Recognizing a helical face of a thermonuclease family protein

The target, a thermonuclease family protein, presented an exposed helix with a narrow nonpolar strip bordered by charged and polar side chains. A binder had to cover that strip while accommodating neighbours that are costly to take out of water. All structures and binding outcomes described here came from computation, and none was measured.

Target sequence: MTDETDLYFYKATVRRVVDGDTVDLDVDLGMKCHVHERIRFNNFDAPETYGVKKDSEEYQRGLAAKIELQTLLPVGREVFVKTFKDKTGKYGRYIAQIFTGGINVGEFMVSSGHEK

Starting binder sequence: MTEEEMEELYRKLLSMSEDEMREYMEENGERLAKELTLEDLEKFVEYANPRATNENVDQAIRIMAQSLVREIMKQQ

This is the structural model for those sequences.
């Protein structure tokens, strides 16, 4: 018997890292169906780079977070994603956890010191 | 960084053993941190990602990024 913790768990391929906590994925929904989705981590919040001065500590830390995430999630890497619905404002963005090589990526980013 | 500089660094790191990479970073890390920005390093990552990379390249990137952040925080 499958419990509810197995819902919304998909295989995906990395399309690109957008910033330190946002990734574009090609998500395999099964049944020969794939979708391209932009996801944000539900368990990690990176320093901001949008709307922040480029010479600031926050921008530099945000760029360092993006760089680390890019090394973990190179284009073409197969990952697993567990999605949650984020319905706020005008358009919802999916929030998710990403897993690769037995590692929860968001937790790794936190333990590596990239949290805001 | 120019594309030629990125190719040279990539090939050098790719050819190293783990011990050679660590020695290289010990000898060159401060110089690289003074010469590069995090934006240069982001370009290098984008150069390396579609190519065959290895753990040495990835670890060197992490070391350089950490060094650059430390340099920036010291100046503030």
């Amino acid at each position: 018997m499958t419990d509810e913790t197995d819902l919304y768990f998909y295989k995906a391929t990395v399309r690109r890292v957008v910033d330190g906590d946002t990734v574009d994925l090609d998500v395999d929904l099964g049944m020969k169906c794939h979708v391209h989705e932009r996801i944000r981590f539900n368990n990690f919040d990176a320093p901001e780079t949008y709307g922040v001065k480029k010479d600031s500590e926050e921008y530099q830390r945000g760029l360092a977070a993006k760089i680390e995430l890019q090394t973990l999630l190179p284009v073409g890497r197969e990952v697993f994603v567990k999605t949650f619905k984020d319905k706020t404002g005008k358009y919802g963005r999916y929030i998710a956890q990403i897993f690769t090589g037995g590692i929860n990526v968001g937790e790794f980013m936190v333990s590596s010191g990239h949290e805001k | 960084m120019t594309e030629e500089e990125m190719e040279e660094l990539y090939r050098k790191l790719l050819s190293m053993s783990e011990d050679e990479m660590r020695e290289y970073m010990e000898e060159n890390g401060e110089r690289l941190a003074k010469e590069l920005t995090l934006e240069d390093l982001e370009k290098f990552v984008e150069y390396a990602n579609p190519r065959a990379t290895n753990e040495n390249v990835d670890q060197a990137i992490r070391i350089m990024a950490q060094s650059l952040v430390r340099e920036i925080m010291k100046q503030q």

The 76-residue minibinder approached with its third and fourth helices. From the third, Leu38, Leu41 and Glu42 gathered around target Ile67, while Val45 and Asn49 reached target Gln70 and Pro74. From the fourth, Ile61 lay against target Thr71 and Arg62 paired with target Glu68. Substitutions always refer to the binder, and each mutant was compared with the reference, the best design up to that point.

Binding-wise, the Arg62Thr mutant was predicted to be greatly improved. The arginine's salt bridge to target Glu68 gave way to threonine packing on target Thr71, which binder Ile61 no longer touched. Binder Glu39 gained contact with target Leu63, binder Val69 with target Ala64, and binder Glu46 formed a hydrogen bond to target Gln70. The shorter side chain probably let both helices settle more favourably, which outweighed an exposed ion pair. This mutant became the reference.

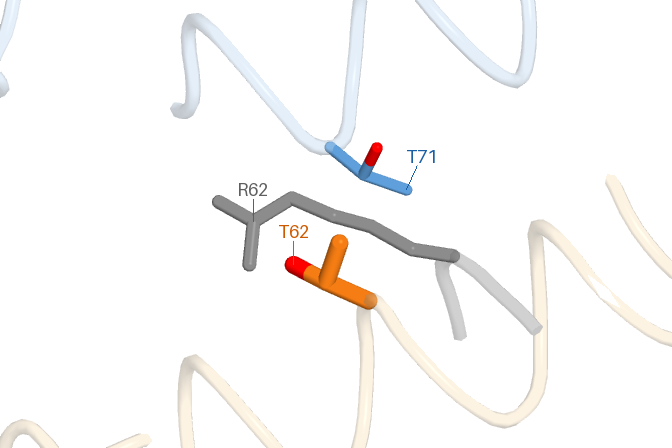
Arg62Thr beside target Thr71, with the old binder laid onto the new pose, the old side chain gray, the new one orange and target residues blue. Each close-up shows one of several predicted models, with close polar atoms joined by dashes; the text follows the consensus of the predictions, so the two can differ.

Predicted binding to the target under Glu39Asp + Val45Ala + Ala65Lys + Val69Tyr was severely impaired. In the reference, binder Val69 rested on target Ala64 and Ile67, while binder Val45 and Ala65 grazed target Ile67 and Thr71. Lysine and tyrosine may have crowded this face, and the shorter residues at 39 and 45 may have lost reach. No reliable pose emerged, so the causes could not be separated.

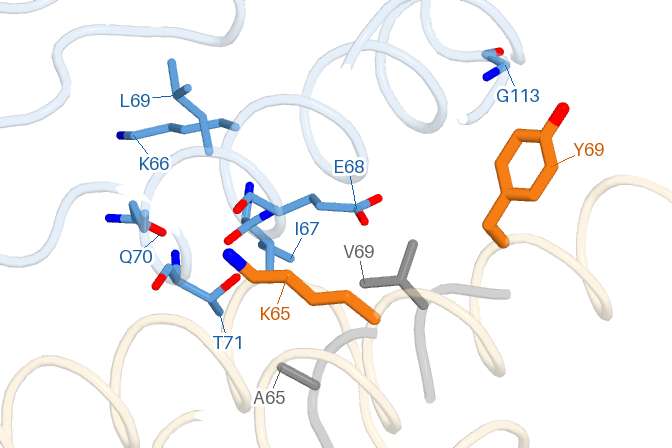
Val69Tyr and Ala65Lys laid onto the earlier design's pose, near target Ile67, Glu68 and Thr71.

Here Leu38Met + Glu39Phe + Glu42Ile + Met73Gln sharply lowered predicted binding. Binder Leu38 had covered target Gln60, Leu63, Ala64 and Ile67, binder Glu42 had paired with target Lys66, and binder Met73 had lain across target Gln60, Arg61 and Ala64. The mutant could not be placed with confidence. Making the third helix more hydrophobic was evidently not enough to carry this combination.

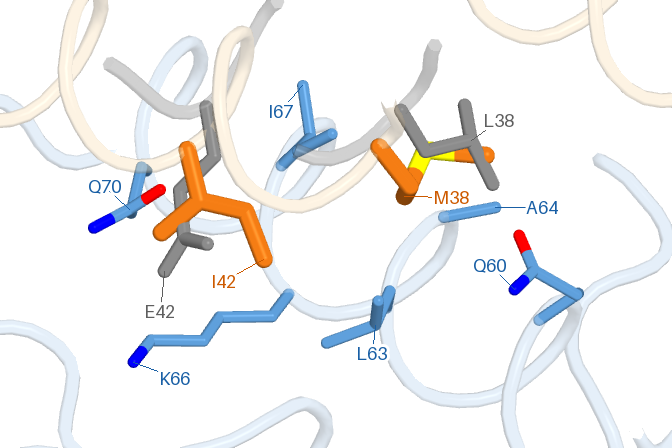
Glu42Ile and Leu38Met near target Gln60, Leu63, Lys66 and Ile67.

Affinity for the target after Leu38Tyr + Asn49Ser + Met73Lys was predicted to be much reduced. Binder Asn49 had touched target Pro74 and donated a hydrogen bond to the backbone of target Gln70, a reach that serine might lack. Tyrosine brought a broad ring to the leucine's site, and lysine at 73 put positive charge near target Arg61. Any of these could have contributed, and the pose was too uncertain to decide.

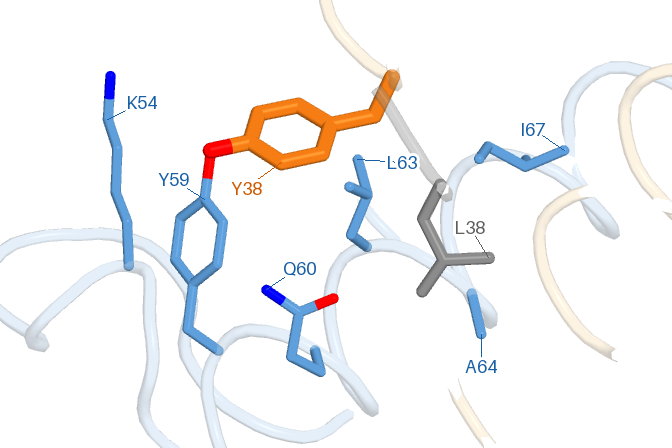
Leu38Tyr near target Tyr59, Gln60, Leu63 and Ile67.

In binding terms, the Glu42Met + Thr62Arg + Arg70His + Met73Tyr mutant was modelled as far weaker. Binder Met42 spread over target Leu63, Lys66, Ile67 and Gln70 but could form no salt bridge. Binder His70 lost the pairing that Arg70 had made with target Glu68, and the restored Arg62 only packed against that glutamate. Binder Tyr73 shifted toward target Glu57 and Arg61, and binder Val69 left target Ala64. A new salt bridge from binder Glu39 to target Lys54 did not offset what appeared to be a poorer seating of the fourth helix.

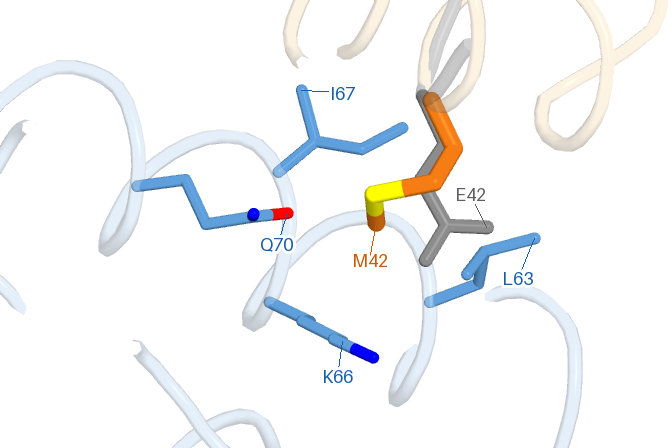
Glu42Met beside target Leu63, Lys66, Ile67 and Gln70.

Under Leu41Tyr + Glu42Ala + Gln66Gly + Met73Ala, computed binding was heavily impaired. Binder Leu41 had packed on target Ile67, where a tyrosine might not fit. The other substitutions trimmed side chains that had met target Lys66, skimmed target Glu68 and covered target Ala64, respectively. Without a dependable pose, no single substitution could be blamed.

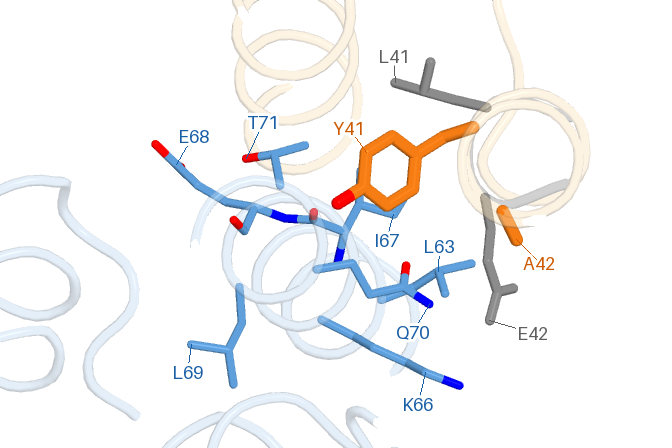
Glu42Ala and Leu41Tyr laid onto the earlier design's pose, near target Leu63, Lys66 and Ile67.

Here Leu38His alone cut predicted binding steeply. The leucine's contact with target Leu63, Ala64 and Ile67 was nonpolar, and the mutant had no well-defined pose. A flat, polar imidazole was presumably a poor match for that aliphatic surface.

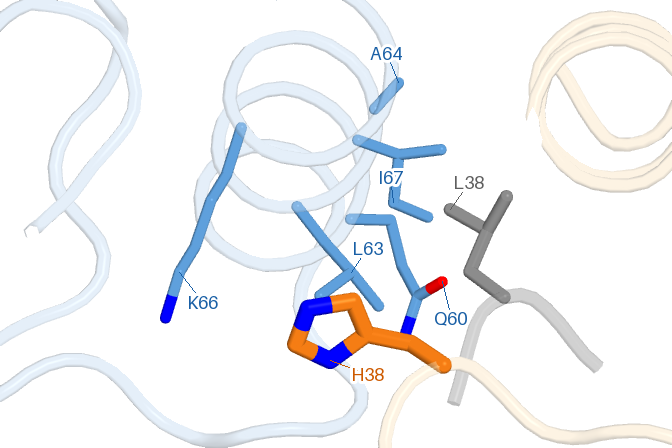
Leu38His near target Gln60, Leu63, Ala64 and Ile67.

Expected affinity after Leu38Gly was also greatly reduced. Glycine removed the side chain that had covered target Leu63 and Ile67, may have loosened the binder's helix, and left the pose unresolved. Together with the histidine mutant, it suggested that this position needed a well-fitted nonpolar side chain.

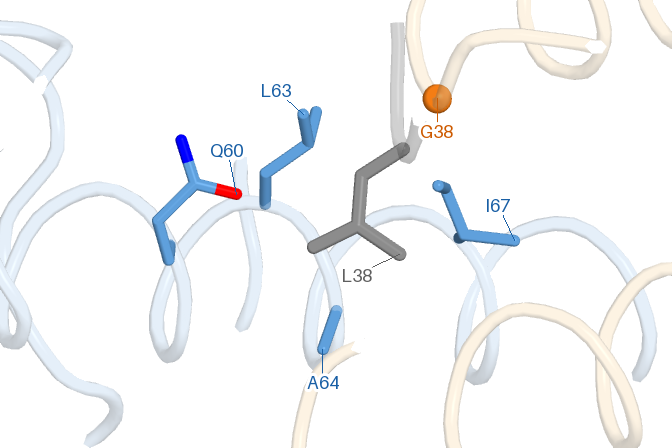
Leu38Gly near target Gln60, Leu63, Ala64 and Ile67.

Binding-wise, the Glu46Leu + Asn49Ile + Val69Tyr + Arg70Thr mutant was predicted to be badly impaired. The new side chains could not reproduce the hydrogen bonds from binder Glu46 and Asn49 to target Gln70, or the salt bridge from binder Arg70 to target Glu68. No credible pose was obtained. This was another loss involving tyrosine at 69, consistent with limited room over target Ala64 and Ile67, although that substitution was never isolated.

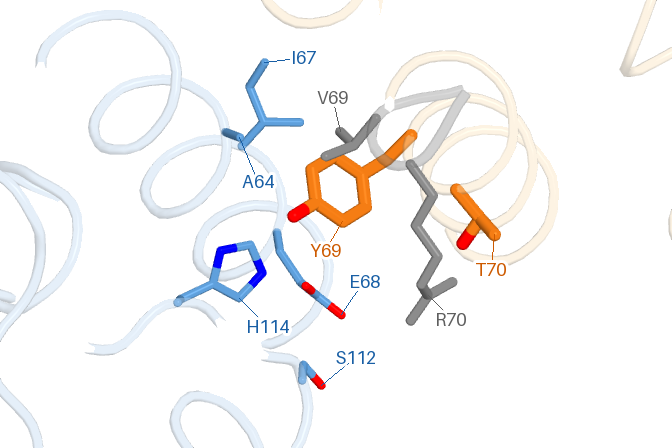
Val69Tyr and Arg70Thr near target Ala64, Ile67 and Glu68.

Modelled binding under Glu42Leu + Thr62Arg + Arg70Asp + Lys74Glu was far poorer. Binder Arg62 regained its salt bridge to target Glu68, while binder Asp70 lost one and position 74 had no steady contact either way. Binder Leu42 packed on target Lys66 and Ile67 without the former charge pairing. Despite new contacts with target Tyr59, Gln60 and Thr71, binder Val69 came away from target Ala64 and Ile67, again suggesting a displaced fourth helix.

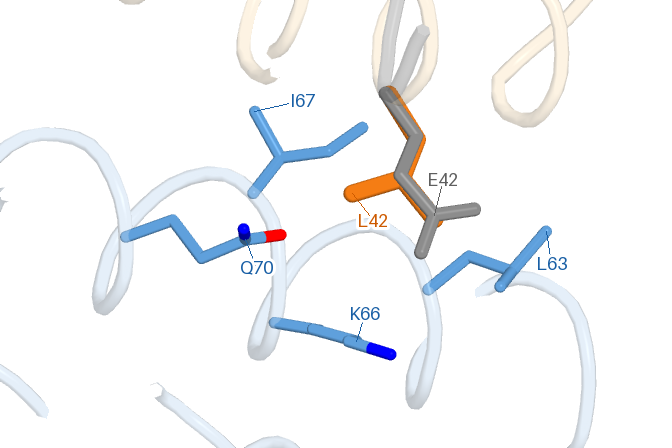
Glu42Leu beside target Leu63, Lys66, Ile67 and Gln70.

Here Glu39Gln kept predicted binding about steady. Glutamine packed on target Leu63 as glutamate had, implying that this contact did not depend on charge. The reference was retained.

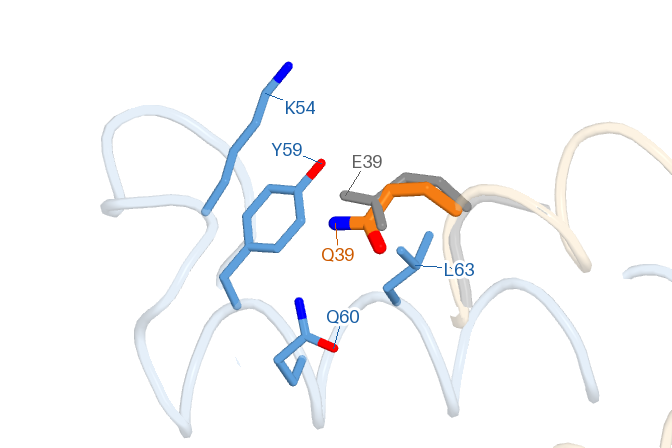
Glu39Gln near target Lys54, Tyr59, Gln60 and Leu63.

Computed affinity after Gln59Leu was essentially unchanged. Neither side chain made lasting contact with the target, so the added hydrophobicity apparently had nothing to cover, and it was not carried forward.

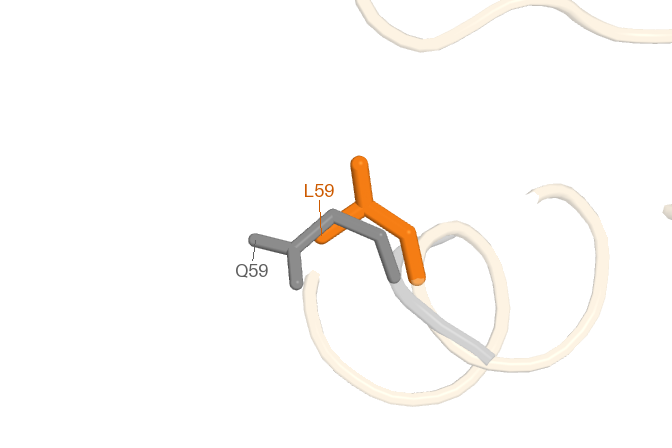
Gln59Leu, with no target residue close enough to be drawn.

As for binding, the Ala65Gly mutant was predicted to match the reference. The alanine had only brushed target Ile67 and Thr71. Glycine still brushed the latter, and binder Thr62 gained a hydrogen bond to its backbone. The methyl group seemed dispensable, but removing it brought no clear benefit and the alanine stayed.

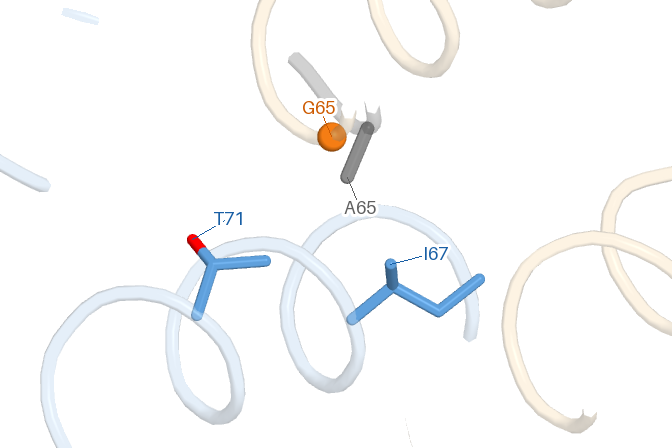
Ala65Gly near target Ile67 and Thr71.

Binding to the target under Leu38Ser + Glu39Val + Glu42Lys was expected to be severely impaired. Serine withdrew the leucine's cover from target Leu63 and Ile67, and lysine placed a like charge where binder Glu42 had paired with target Lys66. The pose was uncertain, but the result agreed with the earlier losses at position 38.

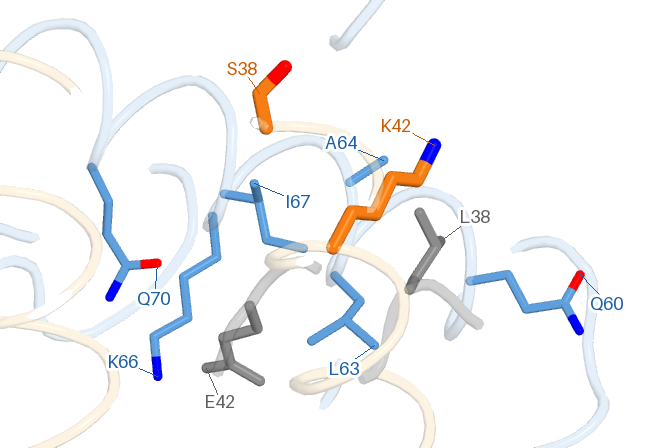
Glu42Lys and Leu38Ser near target Leu63, Lys66 and Ile67.

Here Glu42Gln + Val45Asn + Asp58Trp + Gln66Asn greatly lowered modelled binding. Binder Gln42 and Asn45 both formed hydrogen bonds to target Gln70, and Asn45 also bonded to the backbone of target Ile67. Binder Trp58 packed on target Thr71 and Pro74 in place of the aspartate's salt bridge to target Arg77. That bridge and the one to target Lys66 were gone, binder Asn66 had no steady partner, and binder Val69 left target Ala64. The new hydrogen bonds may have done little more than replace bonds to water.

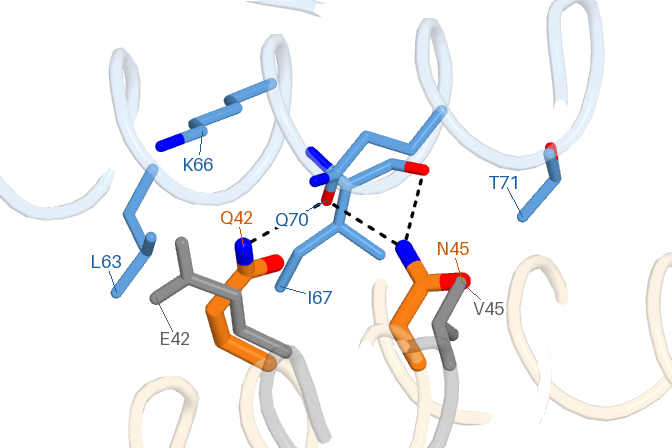
Glu42Gln and Val45Asn near target Lys66, Ile67, Gln70 and Thr71.

Predicted affinity after Glu42Ala + Asn49Met + Gln66Arg was improved. Binder Ala42 kept contact with target Ile67 but gave up target Leu63 and the salt bridge to target Lys66. Binder Met49 traded a hydrogen bond to the target backbone for packing on target Thr71 and Pro74, and binder Arg66 turned a glancing contact into a salt bridge with target Glu68. Binder Glu39 bonded to target Tyr59 and binder Pro50 reached target Val75, while binder Glu46 lost its hydrogen bond and binder Thr62 left target Thr71. Credit could not be divided, but the Lys66 bridge was evidently expendable in this setting. This mutant became the reference.

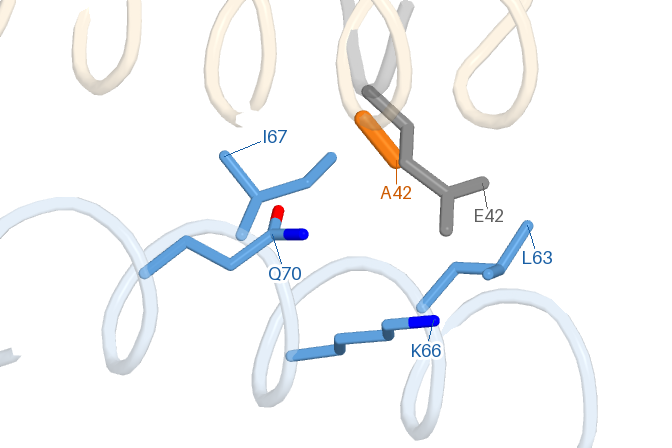
Glu42Ala near target Leu63, Lys66, Ile67 and Gln70.

Binding-wise, the Leu14Lys + Lys43Asp + Glu46Arg + Asp58Glu mutant was computed to be improved. Binder positions 14 and 43 had no steady target contact before or after, position 46 still only grazed target Gln70, and binder Glu58 preserved the salt bridge to target Arg77. These contacts did not explain the gain. The third helix may have seated more closely, since binder Ala42 gained a backbone hydrogen bond to target Gln70, binder Val45 packed on target Thr71, and binder Pro50 met target Pro74. These substitutions were kept.

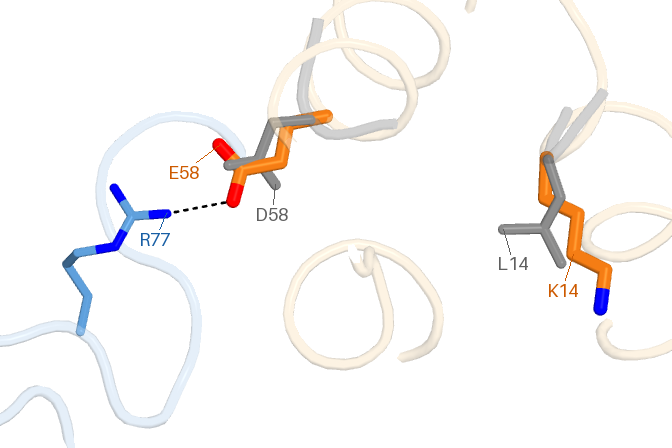
Asp58Glu and Leu14Lys, with target Arg77 drawn.

That mutant was the best design overall, with a confidently modelled interface and predicted binding far above the start. It carried Leu14Lys + Glu42Ala + Lys43Asp + Glu46Arg + Asn49Met + Asp58Glu + Arg62Thr + Gln66Arg.

Final binder sequence: MTEEEMEELYRKLKSMSEDEMREYMEENGERLAKELTLEDLADFVRYAMPRATNENVEQAITIMARSLVREIMKQQ

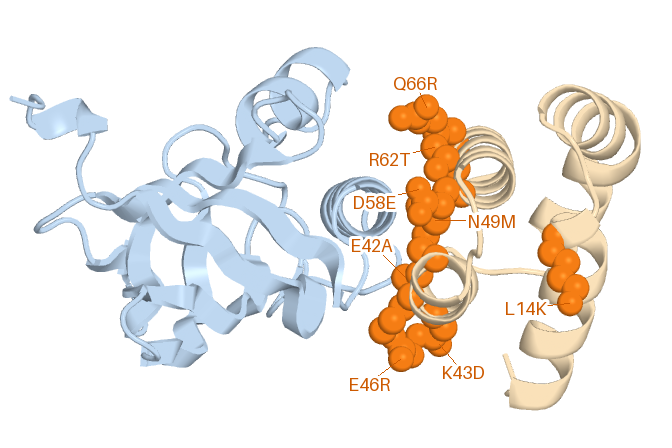
The final complex, with the target pale blue, the binder pale orange and side chains that differ from the start as orange spheres.

The predictions favoured aliphatic side chains over the target's Leu63, Ala64 and Ile67, supplied by binder Leu38, Leu41, Ala42 and Val69, with Met73 against target Gln60 and Arg61. Leu38 had the most direct support, since histidine and glycine each caused a large loss. Binder Val45, Met49 and Pro50 extended the nonpolar cover over target Thr71, Pro74 and Val75. Around the rim, the favoured design offered complementary charges: binder Arg66 for target Glu68, Glu58 for target Arg77, and Glu39 for target Lys54, with a hydrogen bond to target Tyr59.

The predictions also favoured threonine over arginine at binder position 62, even at the price of a salt bridge. They argued against polar or very small residues at binder position 38. Less firmly, because these changes came only in combination, they disfavoured aromatic rings at binder positions 41 and 69, replacing binder Met73 or Arg70, and any change that lifted binder Val69 off target Ala64.